The target is a peptidase YpeB-like protein from Micromonosporaceae.

Target sequence: MTDAELIAIARARAAELGRTSLSDAEVEVLGPEAEVLLRDPRYARGGGLLVIIETATGTVLRVIPQL

Starting antibody Fv (heavy chain HC and light chain LC, each numbered sequentially): VH: EVQLVESGGGLVQPGGSLRLSCAASGFTLSRFIMNWVRQAPGKGLEWVGEILSKSDGGTTHYAESVKGRFTISRDDSKNSLYLQMNSLKTEDTAVYYCARDRTFQFRRERGNRYEMPWGQGTTVTVSS VL: DIVMTQTPLSLSVTPGQPASISCKSSQSLVNDYGNTHLNWVLQKPGQSPQRLIYEVSNRDSGVPDRFSGSGSGTDFTLKISRVEAEDVGVYYCMQSIEEVTFGQGTKLEIK

Structure prediction before any mutation:
């Protein structure tokens, strides 16, 4: 699964949570799991999401708010 | 292990200058918002200033009481934060702490983003 | 600047009894995403400050469950259900929605 596919999955989940302004994304792949860090570049504080994805299936395992 | 260690405190005369250092270990300092906080003898905590993360441009902000006299900087290669204090006054006498604020980071990065470690403090005395 | 006002400024408590500290902010501490950036910090005698509670009610790791935080918007409370001798020190509320500001502190002593 590519970084672009992982980011798309993370952004779709963020949109379900009403978060459509998280335009910055970073990806880190850790074996069977990937972490996509989404944030709003307008804010230094809070509002971001860390989305944990199973790389084999694209299943979102967890969403961790960035405070 | 996440650690912050301040140094550079001492006795200085009014009008003098002093540079404090804060060495960080166990995390990448430039990914976090970092604060300087001081505590005058027998008094409460007073925020001195901040430096934003490198990804947010490393912008600095200061308390009005120190603006124009104090400068915060960091050296990413040494993983260290600095407070340059100029035109010191007796009311600047305090213990100075560096403290890590929040960041946006991955789980595996050291320094859990919900933790707010403080250094042990370094004492600055401004007296004739 | 956001002003943080604590009451009381001093508190003397018999061991085993509850304690409650109020903090009021001059502005809402709720950001656009619904996060409330209110923290509680304890400075034990002779020690550096340490955070106890973040985001109103979340205890930091290692903080006993006798500590609880509550509140919303501009009004916040720290409660200790049963005060122990190790709880002595100065408690500060601290906002971090913008540049940090602290309350004046509440000194907790054992009677």
């Amino acid at each position: 699964m590519t970084d672009a596919e992982l980011i798309a999955i993370a952004r779709a989940r963020a949109a379900e949570l009403g978060r459509t302004s998280l335009s910055d994304a970073e990806v880190e792949v850790l074996g069977p799991e990937a972490e996509v860090l989404l944030r709003d570049p307008r804010y230094a504080r809070g509002g971001g999401l860390l989305v944990i994805i199973e790389t084999a299936t694209g299943t979102v395992l967890r969403v961790i708010p960035q405070l | 292990e996440v650690q912050l260690v301040e140094s550079g405190g001492g006795l200085v005369q009014p009008g003098g200058s002093l540079r404090l250092s804060c060495a960080a270990s166990g995390f990448t300092l430039s990914r976090f918002i970092m604060n300087w906080v001081r505590q005058a003898p027998g008094k409460g905590l007073e925020w001195v200033g901040e430096i934003l993360s490198k990804s947010d441009g490393g912008t600095t902000h200061y308390a009005e009481s120190v603006k124009g006299r104090f400068t915060i900087s960091r050296d990413d290669s040494k993983n260290s934060l600095y407070l340059q204090m100029n035109s010191l006054k007796t009311e600047d006498t305090a213990v100075y702490y560096c403290a890590r604020d929040r960041t946006f980071q991955f789980r595996r990065e050291r320094g859990n983003r919900y933790e707010m470690p403080w250094g042990q403090g370094t004492t600055v005395t401004v007296s004739s | 600047d956001i002003v943080m006002t604590q009451t009381p400024l001093s508190l003397s408590v018999t061991p085993g009894q509850p304690a409650s500290i109020s903090c009021k902010s001059s502005q809402s501490l709720v950001n656009d995403y619904g996060n409330t950036h209110l923290n509680w910090v304890l400075q034990k005698p002779g020690q550096s400050p340490q955070r106890l509670i973040y985001e109103v009610s979340n205890r930091d790791s290692g903080v006993p469950d006798r500590f609880s935080g509550s509140g919303s918007g501009t009004d916040f409370t720290l409660k200790i259900s049963r005060v122990e001798a190790e709880d002595v020190g100065v408690y500060y509320c601290m906002q971090s929605i913008e540049e940090v500001t602290f309350g004046q502190g509440t000194k907790l002593e054992i009677k």

Nothing here was tested at the bench; every structure and every change in binding is a model's prediction.

## Design 1: HC D56Q/Q105V

In the starting binder, our first parent, HC Asp56 forms a salt bridge with target Arg39 and touches target Ala44. HC Gln105 hydrogen-bonds through its backbone to target Gln66.

The short version for D56Q/Q105V: predicted binding is much better, so this becomes the parent. HC Gln56 gives up the salt bridge but bonds to the target's Ala44 backbone, while HC Ser55 gains bonds to target Glu26 and Arg39. HC Val105 keeps the backbone bond. The richer polar network may explain the gain, though neither substitution is tested alone.

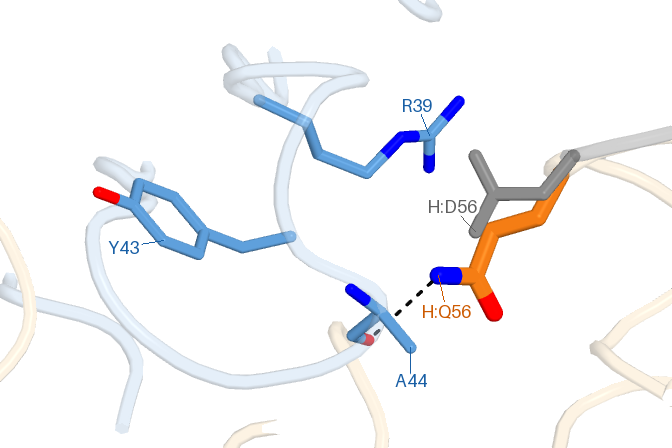
HC D56Q near target Arg39, Tyr43 and Ala44 (blue), with the old side chain (gray) overlaid on the new pose and the new one in orange. Dashes in these pictures mark polar contacts in a single prediction; some don't hold up in repeat predictions, and the text doesn't count them.

## Design 2: HC R107N, LC S96W

HC Arg107 pairs with target Glu33 and Glu35 and lies against target Ile52 and Ile64. LC Ser96 contacts target Arg45.

Set against the parent, this pair is predicted to underperform. HC Asn107 loses both salt bridges, and LC Trp96 loses a backbone hydrogen bond to target Arg45. Removing a positive charge beside two acids is a plausible cost.

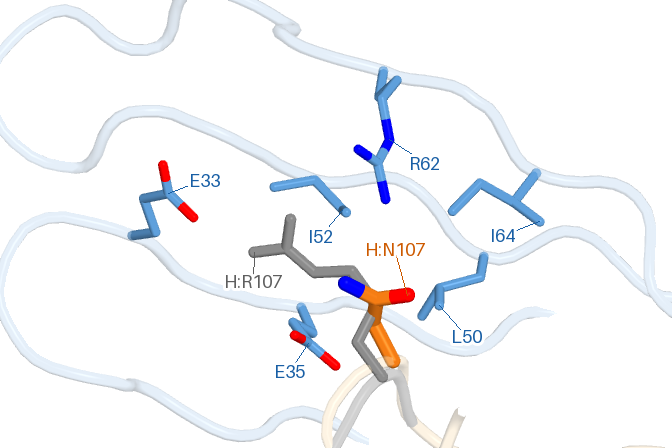
HC R107N with target Glu33, Glu35, Ile52 and Ile64.

## Design 3: HC I33F/V105M

HC Ile33 rests on target Ala44 and Arg45, and HC Val105 makes the backbone bond to target Gln66.

With I33F/V105M applied, predicted binding is greatly reduced. Both positions keep their contacts, but HC Asp101 no longer nestles against target Arg45, and LC Asp32 loses a bond to target Tyr43. The added bulk may be displacing neighbours.

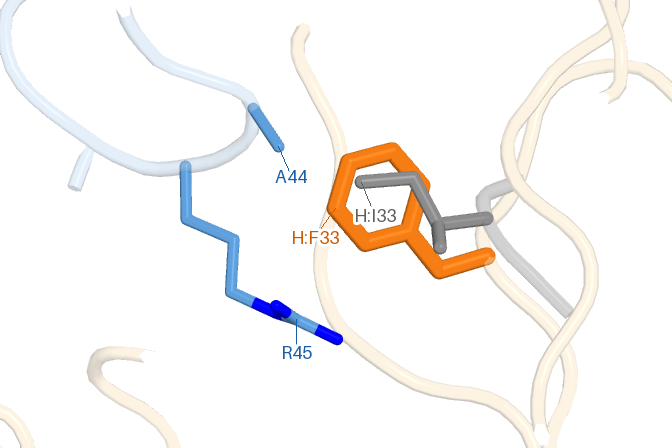
HC I33F beside target Ala44 and Arg45.

## Design 4: HC R108T, LC D32R

HC Arg108 pairs with target Glu28. LC Asp32 pairs with target Arg42 and hydrogen-bonds to target Tyr43.

This form of the binder is expected to grip less tightly than the parent. HC Thr108 finds hydrogen bonds to target Glu35, and LC Arg32 one to the target's Gly46 backbone. These apparently do not repay the loss of two well-matched charge pairs.

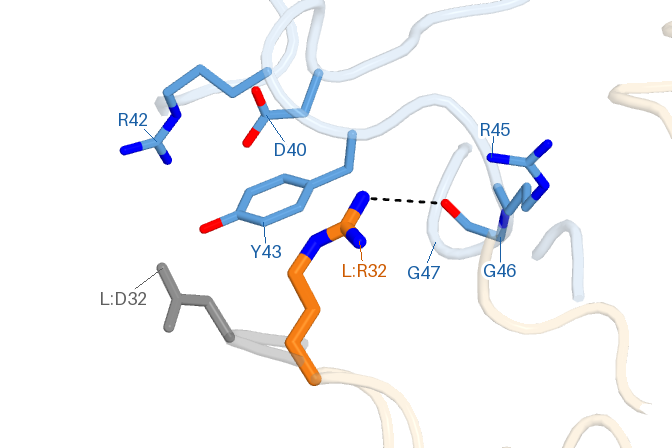
LC D32R with target Arg42, Tyr43 and Gly46.

## Design 5: HC S55N/R107S, LC D32M

HC Ser55 hydrogen-bonds to target Glu26 and Arg39. HC Arg107 holds target Glu33 and Glu35, while LC Asp32 holds target Arg42 and Tyr43.

Applied to the parent, these substitutions are predicted to be strongly detrimental. HC Asn55 keeps target Glu26 but loses Arg39. HC Ser107 and LC Met32, being neutral, cannot form the old salt bridges, which probably contributes to the drop.

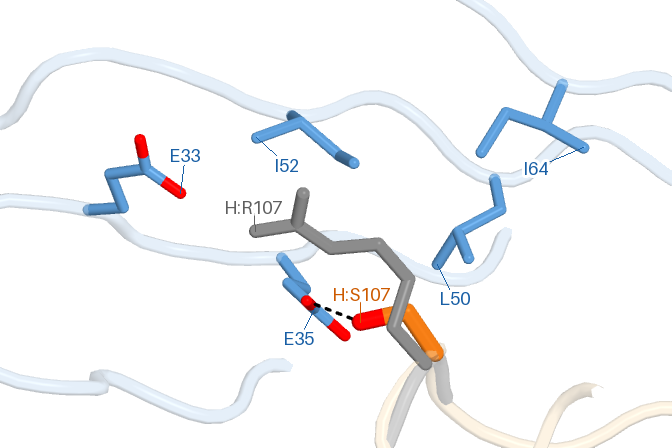
HC R107S with target Glu33, Glu35, Ile52 and Ile64.

## Design 6: HC Q56F/R102M/F104V

HC Gln56 bonds to the target's Ala44 backbone, and HC Arg102 leans on target Arg45 and Leu67. HC Phe104 covers target Leu37, Arg39, Gln66 and much of the Ala44 to Gly48 loop.

For this variant, modelled affinity is lower than the parent's. HC Val104 no longer reaches target Ala44 or Arg45, and HC Met102 makes only glancing contact. HC Phe56 adds packing, but the hydrogen bonds gained in design 1 disappear. Any of these losses could matter.

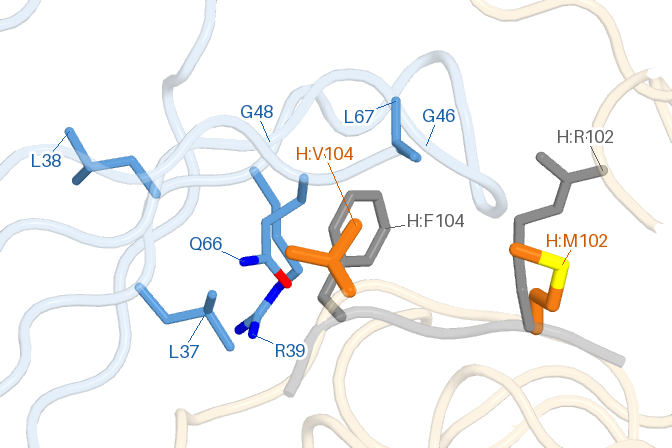
HC F104V/R102M with target Leu37, Arg39, Gly46, Gln66 and Leu67.

## Design 7: HC D101E

HC Asp101 sits against target Arg45 and forms a salt bridge with it. Glutamate keeps the charge and adds one methylene.

In short, D101E is predicted to improve binding, and this design becomes the parent. The contacts are unchanged, so they do not explain the gain. Perhaps the longer side chain meets the arginine with less strain.

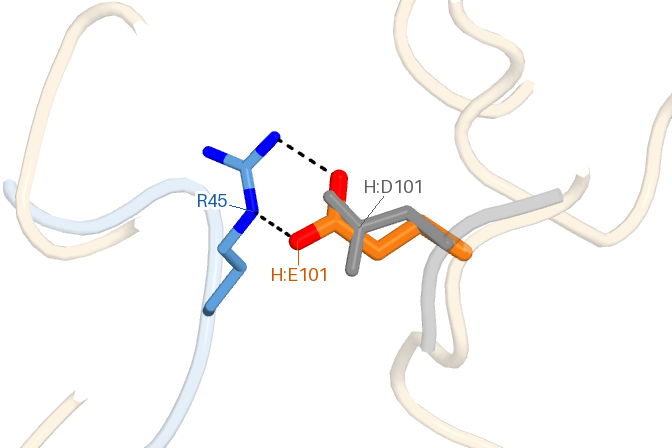
HC D101E beside target Arg45.

## Design 8: HC S55M/R108K, LC E98D

HC Ser55 bonds to target Glu26 and Arg39, HC Arg108 pairs with target Glu28, and LC Glu98 just grazes target Arg45.

This set is computed to fall short of the parent. HC Lys108 preserves the salt bridge, and LC Asp98 makes no lasting contact. HC Met55 replaces the hydrogen bond to target Glu26 with packing, making the missing hydroxyl a reasonable suspect.

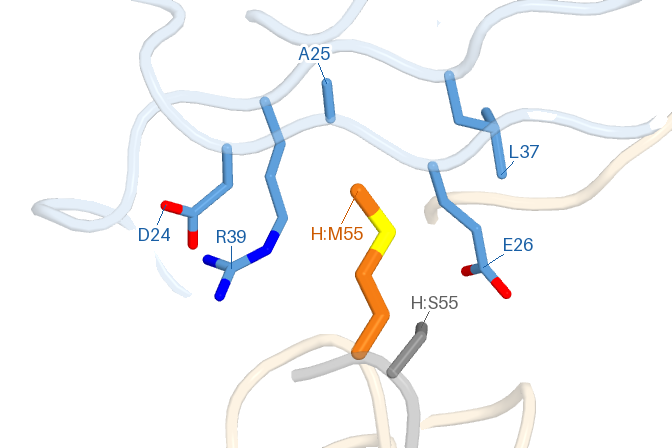
HC S55M with target Glu26, Leu37 and Arg39.

## Design 9: HC R102K/F104Y, LC I97F

In this parent, HC Arg102 only brushes target Leu67. HC Phe104 lies across target Arg39, Gln66 and the Ala44 to Gly48 loop, and LC Ile97 has no consistent target contact.

With these substitutions, binding is expected to be enhanced, and all three pass into the new parent. HC Tyr104 retains the ring's contacts, adds target Leu37 and hydrogen-bonds to the target's Gly46 backbone. HC Lys102 and LC Phe97 gain no contacts. The new hydroxyl is an attractive explanation, but no design isolates it.

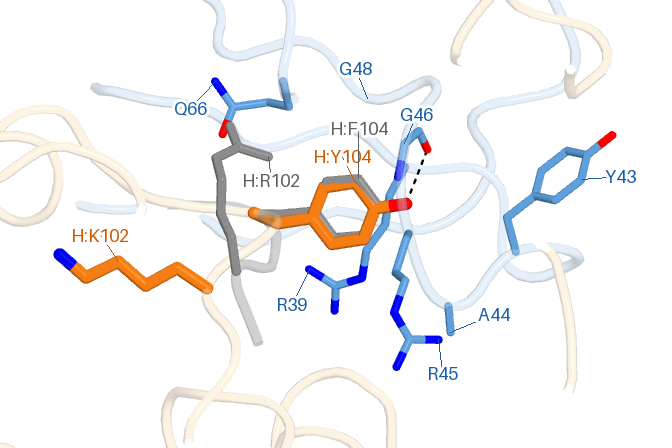
HC F104Y/R102K with target Arg39, Ala44, Arg45, Gly46 and Gln66.

## Design 10: LC D32E/H37P/S96A

LC Asp32 engages target Arg42 and Tyr43, while LC His37 and LC Ser96 both touch target Arg45.

The D32E/H37P/S96A form is predicted to hold the target far less tightly. LC Glu32 keeps the salt bridge but loses its hydrogen bonds to target Tyr43 and approaches target Asp40, a likely repulsion. LC Ala96 stays on target Arg45, whereas LC Pro37 lets go and may distort its own loop.

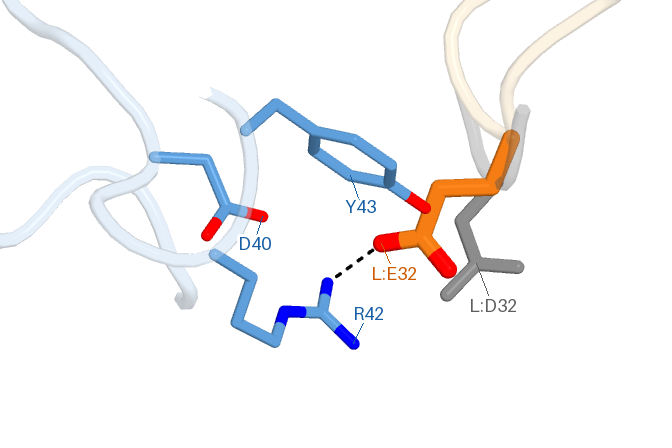
LC D32E with target Asp40, Arg42 and Tyr43.

## Design 11: LC N35L

LC Asn35 touches target Gly46 and hydrogen-bonds to the backbone of target Gly47.

On its own, N35L is predicted to be very harmful to binding. LC Leu35 contacts target Gly46 and Leu67 but cannot make the hydrogen bond, and HC Arg31 loses its salt bridge to target Glu26. Glycines leave their backbone accessible, so this stretch probably favors a polar partner.

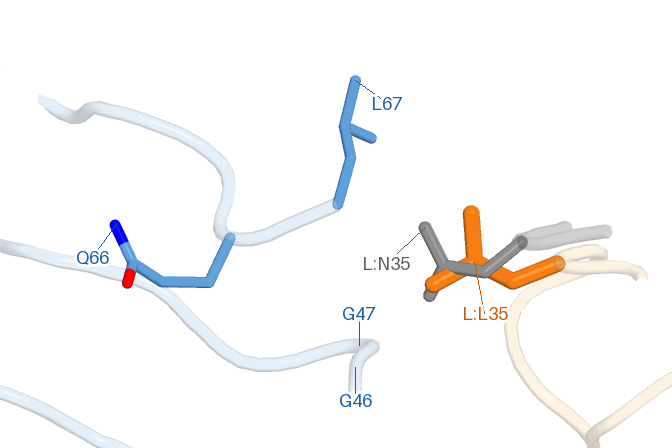
LC N35L with target Gly46, Gly47, Gln66 and Leu67.

## Design 12: LC S96E

LC Ser96, small and neutral, lies against target Arg45.

Predicted affinity for S96E is far below the parent's. LC Glu96 adds a backbone hydrogen bond to target Arg45 but no salt bridge, and HC Ile33 loses touch with that arginine. HC Glu50 and HC Glu101 already pair with it, so another acid may bring only crowding and repulsion.

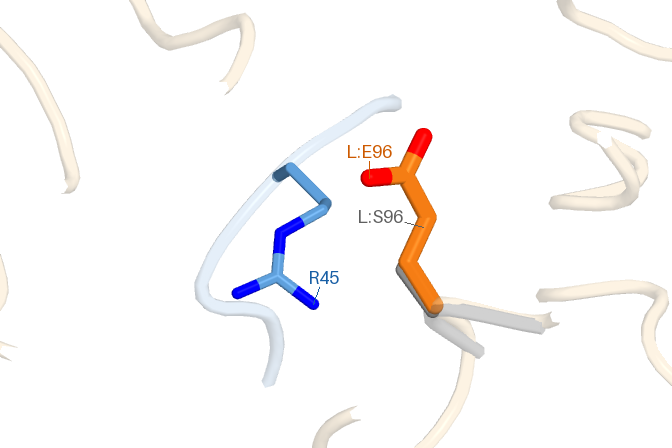
LC S96E beside target Arg45.

## Design 13: HC S55W

HC Ser55 links target Glu26 and Arg39 through hydrogen bonds.

The short version for S55W: predicted binding is much worse. HC Trp55 spreads over target Asp24, Ala25, Glu26, Leu37 and Arg39, yet makes none of those bonds. Together with the asparagine and methionine variants, this suggests that a small, well-placed hydroxyl matters more here than contact area.

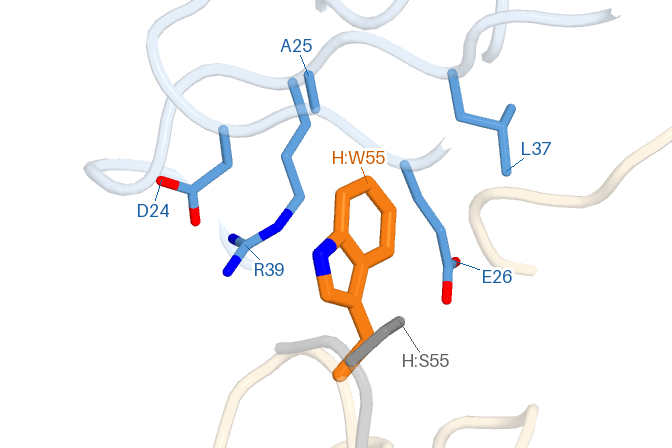
HC S55W with target Asp24, Ala25, Glu26, Leu37 and Arg39.

## Design 14: HC T103L

HC Thr103 makes only faint contact with target Ala44, Arg45, Gly46, Gln66 and Leu67.

Against the parent, T103L is predicted to underperform badly. HC Leu103 also touches the target lightly, and HC Tyr104 loses contact with target Ala44. These small changes hardly explain the result; threonine may help shape the binder's loop.

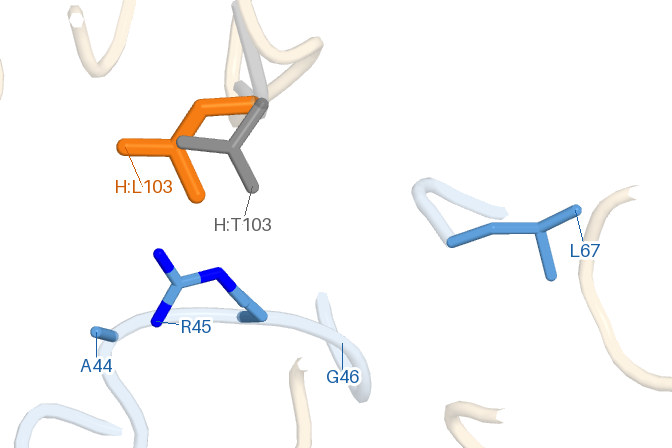
HC T103L with target Ala44, Arg45, Gly46 and Leu67.

## Design 15: HC V105G, LC N31D/S96T

HC Val105 bonds through its backbone to target Gln66. LC Asn31 touches target Tyr43, and LC Ser96 touches target Arg45.

With this set applied, modelled binding falls sharply. All three positions keep those contacts, but LC Asn35 releases target Gly46 and Gly47, and HC Tyr104 releases target Ala44. The harm may be indirect, through a more flexible HC loop or shifted LC neighbours.

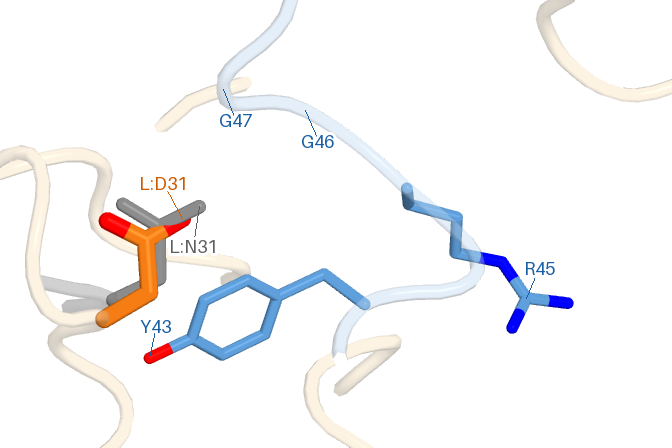
LC N31D with target Tyr43, Arg45, Gly46 and Gly47.

## Design 16: HC V105I/R107S, LC S96Y

HC Val105 bonds to target Gln66, HC Arg107 spans target Glu33, Glu35, Ile52 and Ile64, and LC Ser96 meets target Arg45.

This form is expected to grip much less tightly than the parent. HC Ile105 and LC Tyr96 keep their partners, but HC Ser107 has only hydrogen bonds to target Glu35. The lost salt bridges probably matter, although tyrosine's bulk could too.

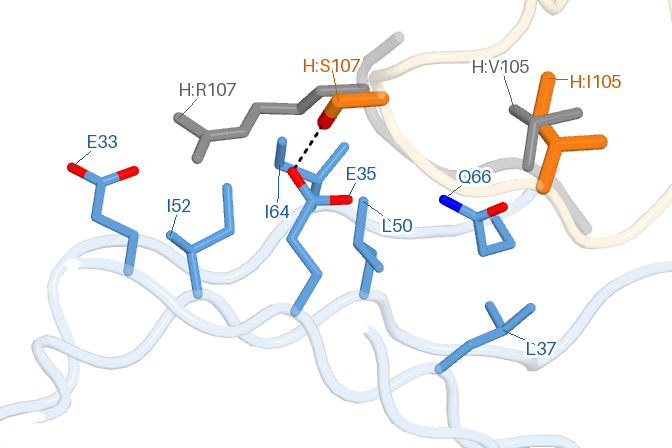
HC R107S/V105I with target Glu33, Glu35, Ile52, Ile64 and Gln66.

## Design 17: LC H37Q

LC His37 rests against target Arg45.

Applied to the parent, H37Q is predicted to be strongly detrimental. LC Gln37 still touches that arginine, so the contacts offer no clear reason. Histidine's flat, rigid ring may provide a fit that neither glutamine nor proline reproduces.

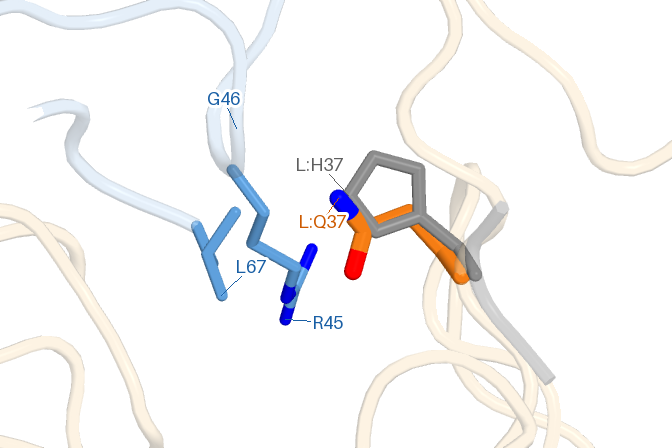
LC H37Q with target Arg45, Gly46 and Leu67.

## What the target wants

The best design overall is design 9, which carries HC D56Q/D101E/R102K/F104Y/Q105V and LC I97F. Its interface is modelled with confidence, and it is predicted to bind far better than the start.

Final sequence: VH: EVQLVESGGGLVQPGGSLRLSCAASGFTLSRFIMNWVRQAPGKGLEWVGEILSKSQGGTTHYAESVKGRFTISRDDSKNSLYLQMNSLKTEDTAVYYCAREKTYVFRRERGNRYEMPWGQGTTVTVSS VL: DIVMTQTPLSLSVTPGQPASISCKSSQSLVNDYGNTHLNWVLQKPGQSPQRLIYEVSNRDSGVPDRFSGSGSGTDFTLKISRVEAEDVGVYYCMQSFEEVTFGQGTKLEIK

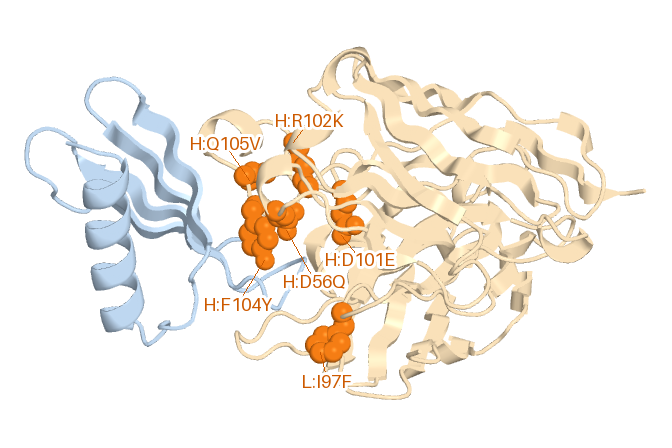
The whole final complex, with the target pale blue, the binder pale orange and the side chains that differ from the start as orange spheres.

The predictions favor complementary charges on two target surfaces. The target's strand acids suit long, basic side chains: HC Arg31 for target Glu26, HC Arg108 for target Glu28, and HC Arg107 for target Glu33 and Glu35. Its loop arginines suit acids: LC Asp32 for target Arg42, and HC Glu50 and HC Glu101 for target Arg45. Glutamate at HC 101 is the only improvement traced to a single substitution.

Between these charges, the favored design lays the aromatic rings of HC Tyr104, HC Phe106 and LC Tyr33 against the target, and keeps LC His37 on target Arg45. HC Gln56, HC Tyr104 and LC Asn35 offer polar groups to the backbone of the target's loop, while HC Ser55 links target Glu26 and Arg39.

The predictions argue against trading hydrogen bonds for hydrophobic bulk at HC 55 or LC 35, adding an acid at LC 96, or replacing LC His37 or HC Thr103, however modest their contacts look. They also disfavor removing the charges at HC 107 and LC 32, though that evidence comes only from combined substitutions.